Interviewer: What is the target, and where does the binder sit on it?

Designer: It is a Crp/Fnr family transcriptional regulator from Bacteroidota, possibly just one domain of it. The site is mostly helical, with phenylalanines and leucines among charged and polar residues, and two helices of a 65-residue minibinder lie against it. Every structure and outcome here is a computed prediction, untested by experiment.

Interviewer: The target sequence is: MLDIFQSIYQHPLFKENDLHVIAQAHKKVELPKGSYIFKEGETANEYYLLEKGIVRAFVLDYNNNEITTELFTDNEIVIVPASLFQRQPSQETVQTITDCVLWKIDFQDFQNLFTSHPGFSEWGRLWFTFQLFSLKQKSLDMVTQTASNRYLKLLKDKPQLVQNTPLKHIASYLGITDTSLSRIRKEVLKI

The starting binder is: MTYQEKLMKHLVLAKEIQLQSKKTMLRIKKAVMDGNDAEAKYLARERQQEKIDIFFEKFDEIMRE

Here is the predicted structure of the unmutated complex.
């Protein structure tokens, strides 16, 4: 059993064979750096498990500036939820920053697993619950923590993401300027 | 409707909630950059919590059917 499926699909209700059935619904995809996984205006029909690499999601503001909304790395799910579940055009563009190894699952296969495997449906419920709490915590961090502390947390939690992502995308993700991020990185190295 | 089908119905509904929470995050980011601390704190503490409350309220409603 590949480590990525064991890392992502964790639930006490999974029986010995459940992870094998879940894994078989996925297909391996290798994408070079700069590939578009989802483009704004396209309807998503799948989601991906990111085994290796870095992926970003971004929107364009009304001045056509890219604003990074998400950064993904190893063992994370790459998904555009409203497009996938509501059958609507995506509001975000999702692009590889490095060469990536991913595992794709189509929405129909997801639905079949969800209805036929109790562990999978309970896992899905917990996963979405954690996503909402994570968004709230990120929101609180933006109003209670300094940009330096938010950068330090990102470096501690996901060092490979910080090491391999262009600084401009990290700055955009943190909601600060490139100049501010450069200053913060120099200060952190003194610590 | 089976239990799993009820969970899928809740998940589909929860996706709109998640989208609105992501939009609220962008509004917080703008409010912080604009120096509007009161708006940023309101959005982060109250508005985001409303999304979580609705998520659980909708679960209870669906499970009662």
């Amino acid at each position: 059993m590949l480590d990525i499926f064991q890392s992502i699909y964790q639930h006490p209700l999974f029986k010995e064979n459940d992870l094998h059935v879940i894994a078989q619904a996925h297909k391996k995809v290798e994408l070079p750096k700069g590939s578009y996984i989802f483009k704004e205006g396209e309807t998503a029909n799948e989601y991906y498990l990111l085994e290796k690499g870095i992926v970003r999601a971004f929107v364009l503001d009304y001045n056509n500036n890219e604003i990074t909304t998400e950064l993904f790395t190893d063992n994370e799910i790459v998904i555009v939820p409203a497009s996938l579940f509501q059958r609507q055009p995506s509001q975000e563009t999702v692009q590889t920053i490095t060469d990536c190894v991913l595992w794709k699952i189509d929405f129909q296969d997801f639905q079949n697993l969800f209805t036929s495997h109790p562990g999978f449906s309970e896992w899905g419920r917990l996963w979405f619950t954690f996503q909402l709490f994570s968004l709230k915590q990120k929101s609180l961090d933006m109003v209670t923590q300094t940009a330096s502390n938010r950068y330090l947390k990102l470096l501690k939690d996901k060092p490979q993401l910080v090491q391999n992502t262009p600084l401009k995308h990290i700055a955009s993700y943190l909601g600060i300027t490139d100049t501010s991020l450069s200053r913060i990185r120099k200060e952190v190295l003194k610590i | 409707m089976t239990y799993q089908e009820k969970l899928m119905k809740h998940l589909v509904l929860a996706k709109e909630i998640q989208l609105q929470s992501k939009k609220t995050m962008l509004r917080i980011k703008k409010a912080v950059m604009d120096g509007n601390d009161a708006e940023a704190k309101y959005l982060a503490r109250e508005r985001q919590q409303e999304k979580i409350d609705i998520f659980f309220e909708k679960f209870d409603e669906i499970m009662r059917e």

What happens when the binder's tyrosine 3 goes to asparagine?

Designer: That candidate comes out far behind in the prediction. Tyr3, at the start of the first helix, rests against the target's Glu122 and hydrogen bonds to it. Asparagine may be too short to do the same, but the binder can no longer be placed reliably, so that is only an inference. The start remains the running best.

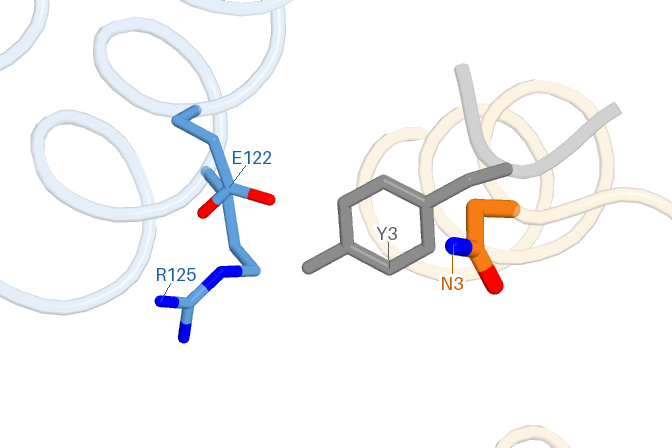
Tyrosine 3 to asparagine, with the old side chain in gray, the new one in orange, and the target's Glu122 and Arg125 in blue. These views use one predicted model apiece and draw its polar contacts as dashes; some don't hold up in repeat predictions, and the text doesn't count them.

Interviewer: What about serine 21 to methionine, further along that helix?

Designer: The calculation strongly favors it. Serine only grazes the target's Leu135, whereas methionine lies against Leu132, Leu135 and Lys136. Its long, flexible, nonpolar side chain probably fills space beside the leucines and the lysine's hydrocarbon stem. Contacts shift elsewhere too, including a new hydrogen bond from the binder's Gln4 to the target's Ser121. This candidate becomes the running best.

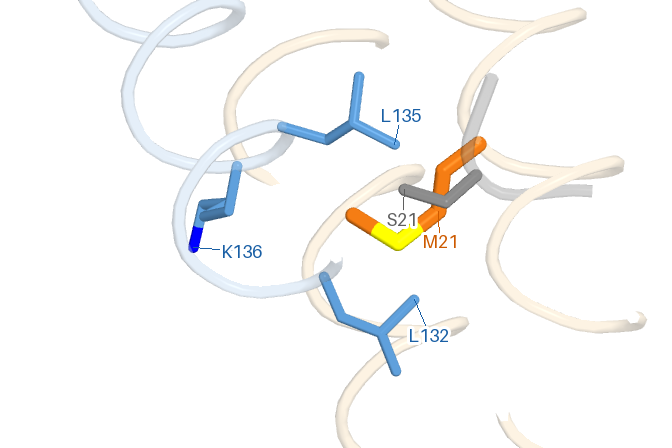
Serine 21 to methionine, with the target's Leu132, Leu135 and Lys136.

Interviewer: With Met21 in place, how does lysine 15 to glycine fare?

Designer: It comes out ahead in the prediction. Lys15, in the first helix, presses against the target's Pro81, Phe85 and Phe128, while glycine only brushes Pro81, Ala82 and Gln86. Removing a charge from such nonpolar surroundings may outweigh the lost packing. The binder's His10 also gains a hydrogen bond to the target's Thr129. The running best now carries both Gly15 and Met21.

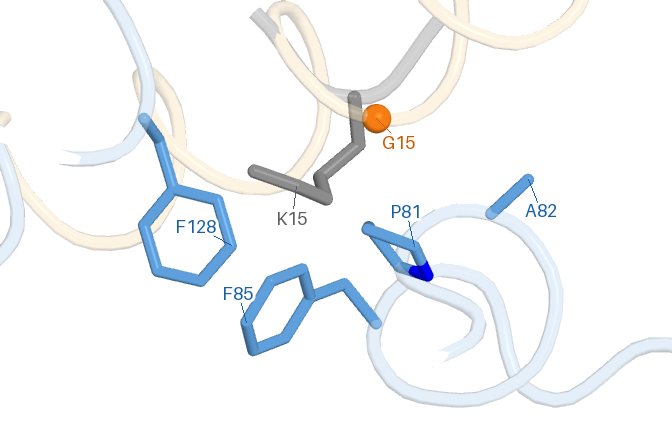
Lysine 15 to glycine, with the target's Pro81, Ala82, Phe85 and Phe128.

Interviewer: And histidine 10 to alanine?

Designer: The prediction puts it about level with the running best, so histidine stays. His10 leans on the target's Arg125 as well as bonding to Thr129, and alanine makes no lasting contact. The binder's Phe59 picks up Arg125, which may compensate, but that hydrogen bond appears dispensable.

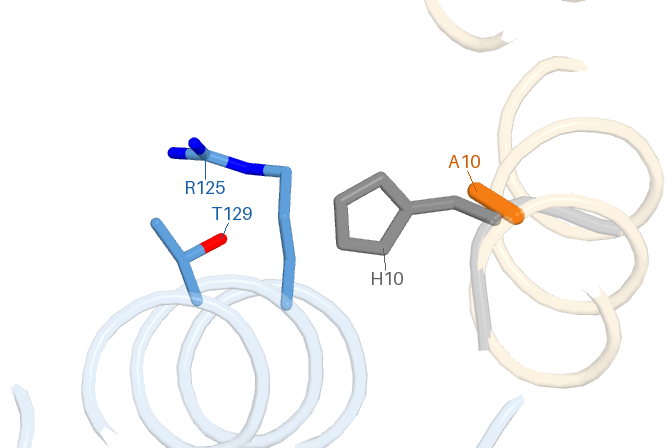
Histidine 10 to alanine, with the target's Arg125 and Thr129.

Interviewer: What does isoleucine 28 to glutamate do?

Designer: It is neither favored nor disfavored, and is not kept. Late in the first helix, Ile28 sits against the target's Ser139 and Met142. Glutamate preserves both contacts and adds a hydrogen bond to Ser139. The cost of partly burying a charge, or the accompanying loss of the binder's His10 contacts, could cancel that gain.

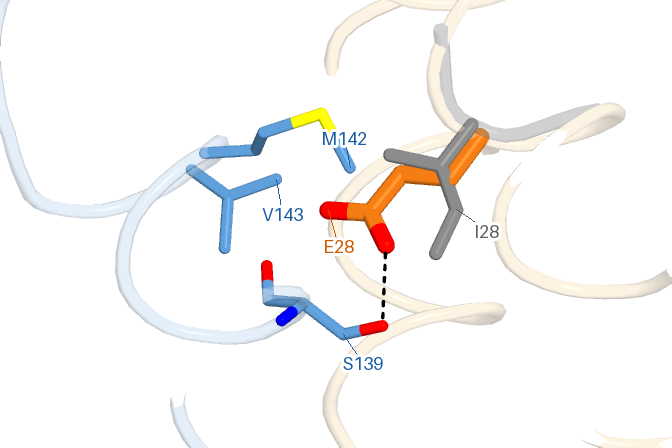
Isoleucine 28 to glutamate, with the target's Ser139, Met142 and Val143.

Interviewer: How about leucine 19 to serine?

Designer: The two come out roughly even, and leucine remains. From the middle of the first helix, Leu19 touches the target's Ala82 and Gln91, which the small, polar serine hardly reaches. That packing seems to contribute little.

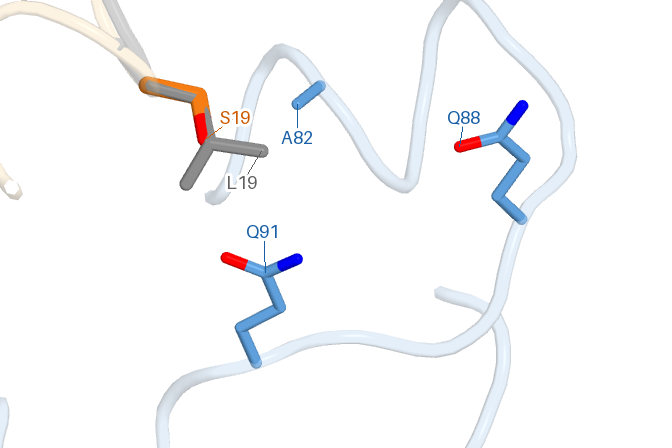
Leucine 19 to serine, with the target's Ala82, Gln88 and Gln91.

Interviewer: What comes of alanine 14 to phenylalanine, also in the first helix?

Designer: The calculation has no real preference, so Ala14 stays. Alanine skims the target's Phe128 and Leu132, while the ring meets both, along with Pro81, Phe85 and Gln131. An aromatic group looks well suited to that patch, and although the binder's His10 loses its hydrogen bond, the contacts don't explain why the extra packing brings no benefit.

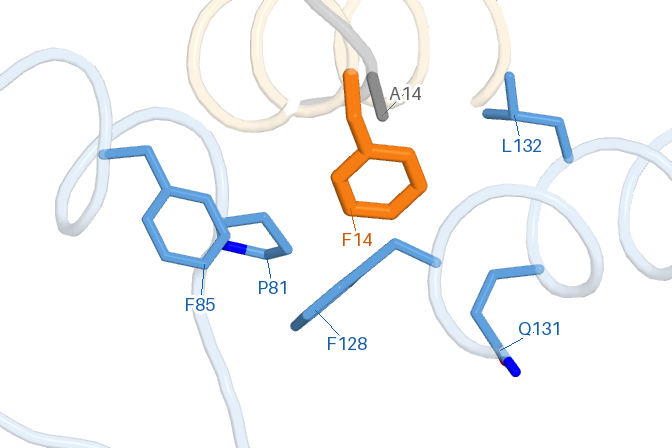
Alanine 14 to phenylalanine, with the target's Pro81, Phe85, Phe128, Gln131 and Leu132.

Interviewer: And methionine 33 to isoleucine?

Designer: It is essentially a tie, and the running best stands. Either residue, at the far end of the first helix, rests on Gly175 in a target loop. That contact apparently accepts a straight or a branched nonpolar side chain.

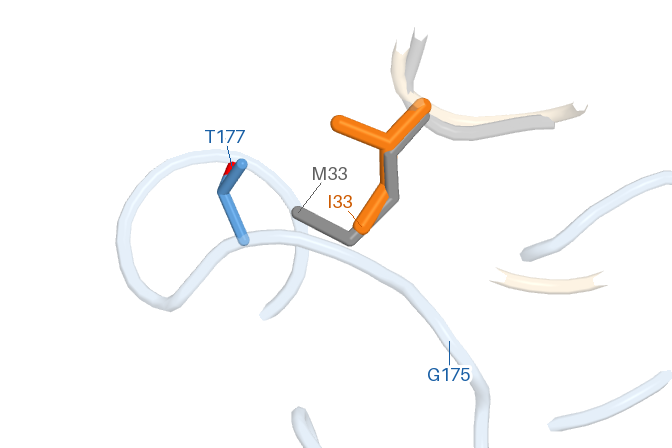
Methionine 33 to isoleucine, with the target's Gly175 and Thr177.

Interviewer: What about leucine 19 to threonine?

Designer: This candidate comes out neither ahead nor behind, so leucine is retained. Like serine, threonine makes only glancing contact with the target's Ala82 and Gln91. Together, the two mutations suggest that this position has no particular need for a large hydrophobic residue.

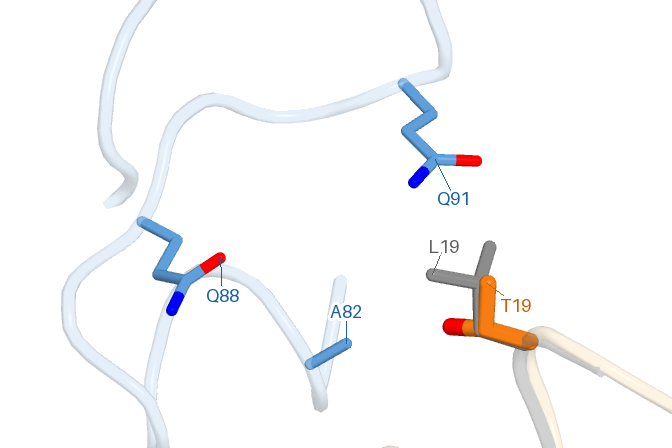
Leucine 19 to threonine, with the target's Ala82, Gln88 and Gln91.

Interviewer: How does lysine 29 to arginine compare?

Designer: It is about level in the prediction and is set aside. Lys29, on the first helix, hydrogen bonds to the target's backbone at Thr68 and Tyr173. Arginine bonds to the backbone of Ser172 instead, keeps the packing against Met142 and Gly175, and adds Ile67. One long, positive hydrogen bond donor seems able to stand in for the other.

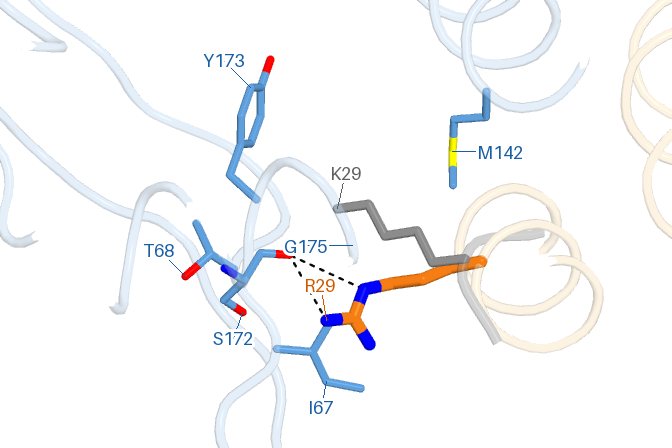
Lysine 29 to arginine, with the target's Ile67, Thr68, Met142, Ser172, Tyr173 and Gly175.

Interviewer: What happens with glutamine 4 to proline?

Designer: The prediction hardly moves, and Gln4 stays. Proline still touches the target's Thr115 but gives up the hydrogen bond to Ser121. Proline usually disrupts helices, but it is often tolerated in the first turn, which may be why it does no evident harm here.

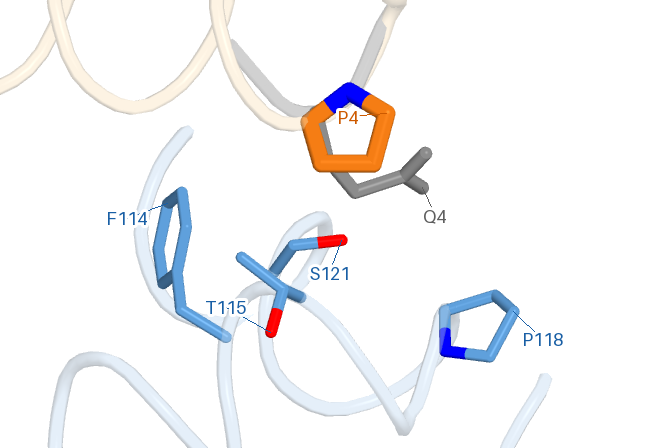
Glutamine 4 to proline, with the target's Phe114, Thr115, Pro118 and Ser121.

Interviewer: And leucine 11 to glutamine?

Designer: Neither is clearly favored, which leaves leucine in place. Leu11 extends from the first helix into the target's Phe85, Phe110, Phe114 and Phe128. Glutamine loses Phe110, keeps the other rings and adds Gly124. A polar amide might be expected to suffer there, but it perhaps fills enough of the same space.

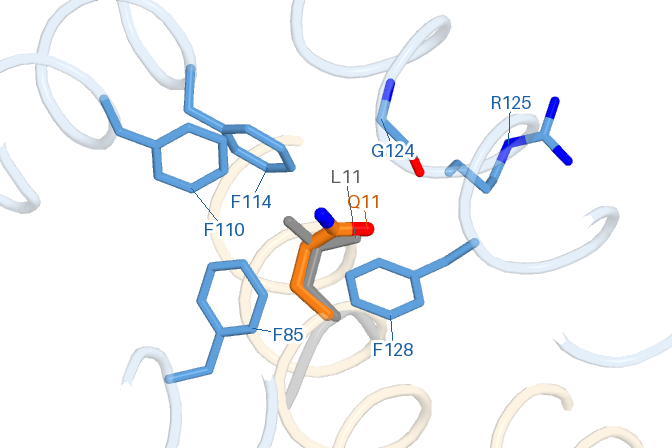
Leucine 11 to glutamine, with the target's Phe85, Phe110, Phe114, Gly124 and Phe128.

Interviewer: On the second helix, what does alanine 44 to valine do?

Designer: It comes out on a par with the running best and is not carried forward. Ala44 meets the target's Ser139 and Val143, and valine reaches Leu140 as well, while the binder's Ile28 loses touch with Ser139. There seems to be room for a little more bulk, but no reward for it.

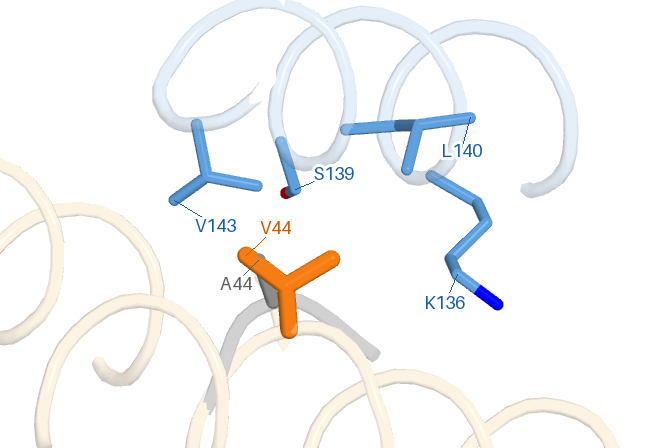
Alanine 44 to valine, with the target's Lys136, Ser139, Leu140 and Val143.

Interviewer: How about glutamine 49 to arginine, on the same helix?

Designer: The calculation treats them much alike, so glutamine remains. Gln49 hydrogen bonds to the target's Lys136, whereas arginine scarcely meets it, as might be expected of two positive side chains. That bond does not appear essential.

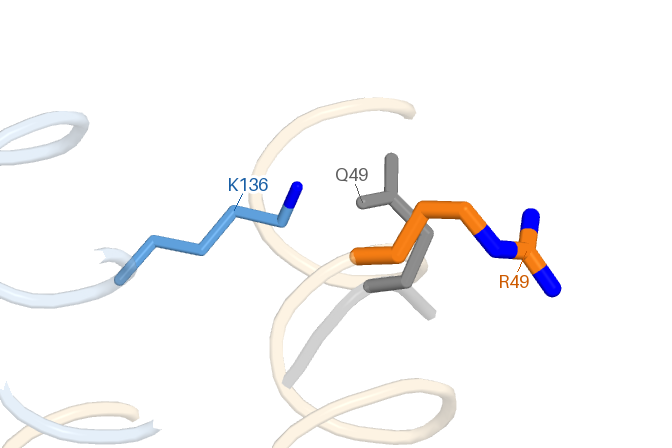
Glutamine 49 to arginine, with the target's Lys136.

Interviewer: Back on the first helix, what about valine 12 to phenylalanine?

Designer: It comes out about even, and Val12 is kept. Valine lies against the target's Phe85 and Gln86. Phenylalanine contacts Phe85 and Phe107, with a backbone hydrogen bond to Gln86. Meanwhile, the binder's His10 and Ile17 lose contacts, so the ring may simply redistribute the packing.

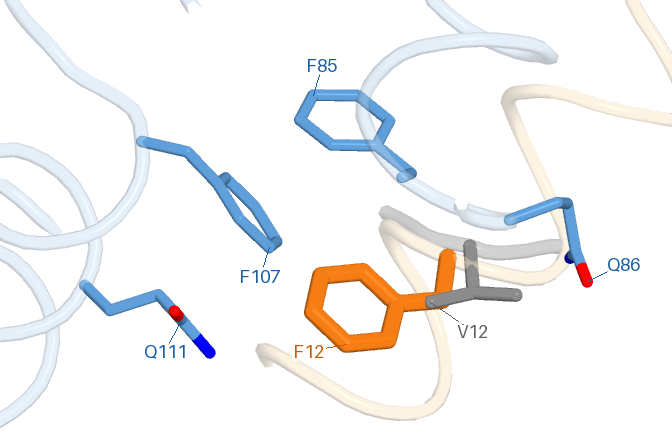
Valine 12 to phenylalanine, with the target's Phe85, Gln86, Phe107 and Gln111.

Interviewer: What is the result of methionine 25 to leucine?

Designer: There is little predicted difference, so methionine stays. Met25, one turn beyond the binder's Met21, spans the target's Lys138, Ser139 and Met142. The shorter leucine loses Met142, but the binder's Gln18 and Lys22 gain contact with the target's Leu135, possibly making up for it.

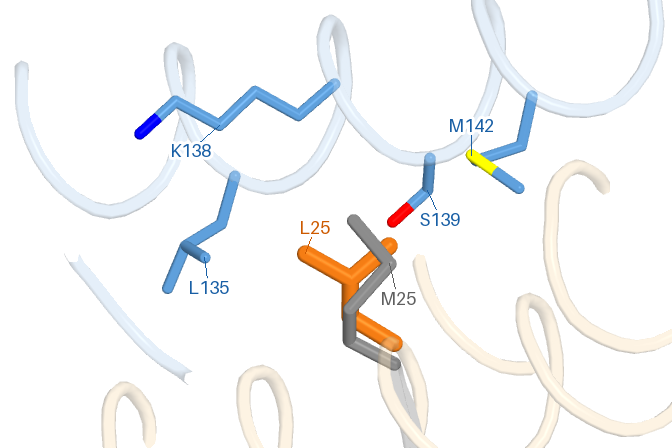
Methionine 25 to leucine, with the target's Leu135, Lys138, Ser139 and Met142.

Interviewer: And lysine 41 to tyrosine?

Designer: That candidate roughly matches the running best and does not replace it. Both side chains reach from the second helix to the target's Val143. Lysine's hydrocarbon stem and tyrosine's ring presumably offer the valine comparable nonpolar surfaces.

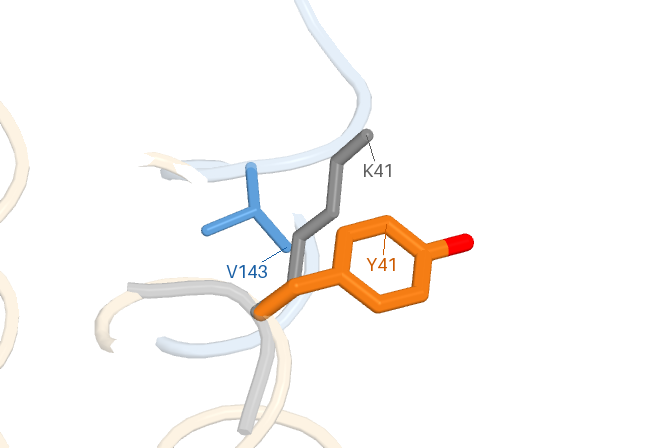
Lysine 41 to tyrosine, with the target's Val143.

Interviewer: How does glutamate 16 to tryptophan fare?

Designer: It is neither favored nor disfavored by the calculation, and is left out. Glu16, on the first helix, just brushes the target's Gln86, while tryptophan settles against it. A large ring on a polar side chain may offer little, and the binder's Leu7 and His10 also lose contact with the target's Arg125.

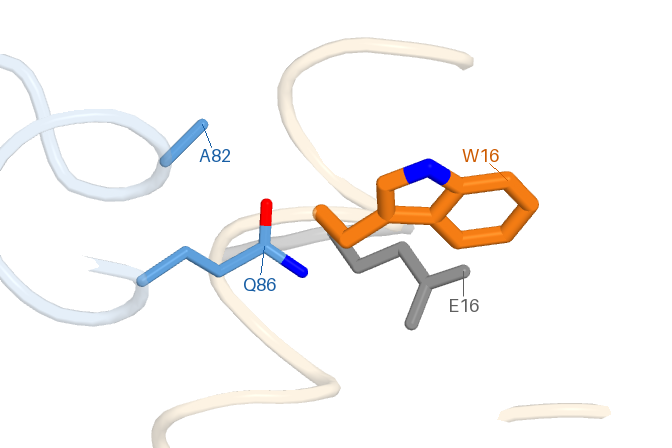
Glutamate 16 to tryptophan, with the target's Ala82 and Gln86.

Interviewer: Which candidate is best overall?

Designer: The one combining serine 21 to methionine with lysine 15 to glycine. It comes out far ahead of the start in the prediction, with a confidently modelled interface.

Its sequence is: MTYQEKLMKHLVLAGEIQLQMKKTMLRIKKAVMDGNDAEAKYLARERQQEKIDIFFEKFDEIMRE

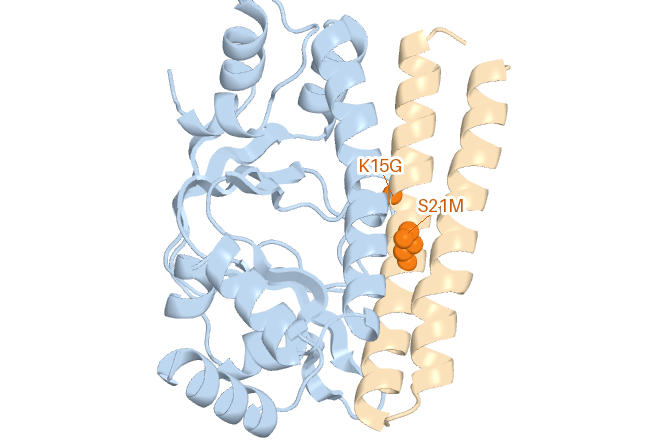
The whole final complex, with the target in pale blue, the binder in pale orange and the changed residues, Gly15 and Met21, as orange spheres.

Interviewer: So what does this target want from a binder?

Designer: The predictions most clearly favor a long nonpolar side chain at binder position 21, where methionine meets the target's Leu132, Leu135 and Lys136, and keeping Tyr3 against the target's Glu122. At position 15, beside the target's Pro81 and Phe85, they prefer glycine to lysine, though whether size or charge matters more is unresolved.

Around these, the binder's Leu7, Met8 and Leu11 cover the target's phenylalanine cluster, and its Ile52, Phe55 and Phe56 cover the target's Leu132 and Phe133. The binder's Lys22 forms salt bridges with the target's Glu70 and Glu92, while lysine or arginine at position 29 bonds to the target's backbone. Most of these supporting roles rest on modelled contacts alone, and position 11 also accepts glutamine.

The choices to avoid, by the predictions, are asparagine at 3, serine at 21 and lysine at 15. Elsewhere, the larger rings and added hydrogen bonds seen here bring no clear predicted advantage, so more contact alone is a poor reason to keep a mutation.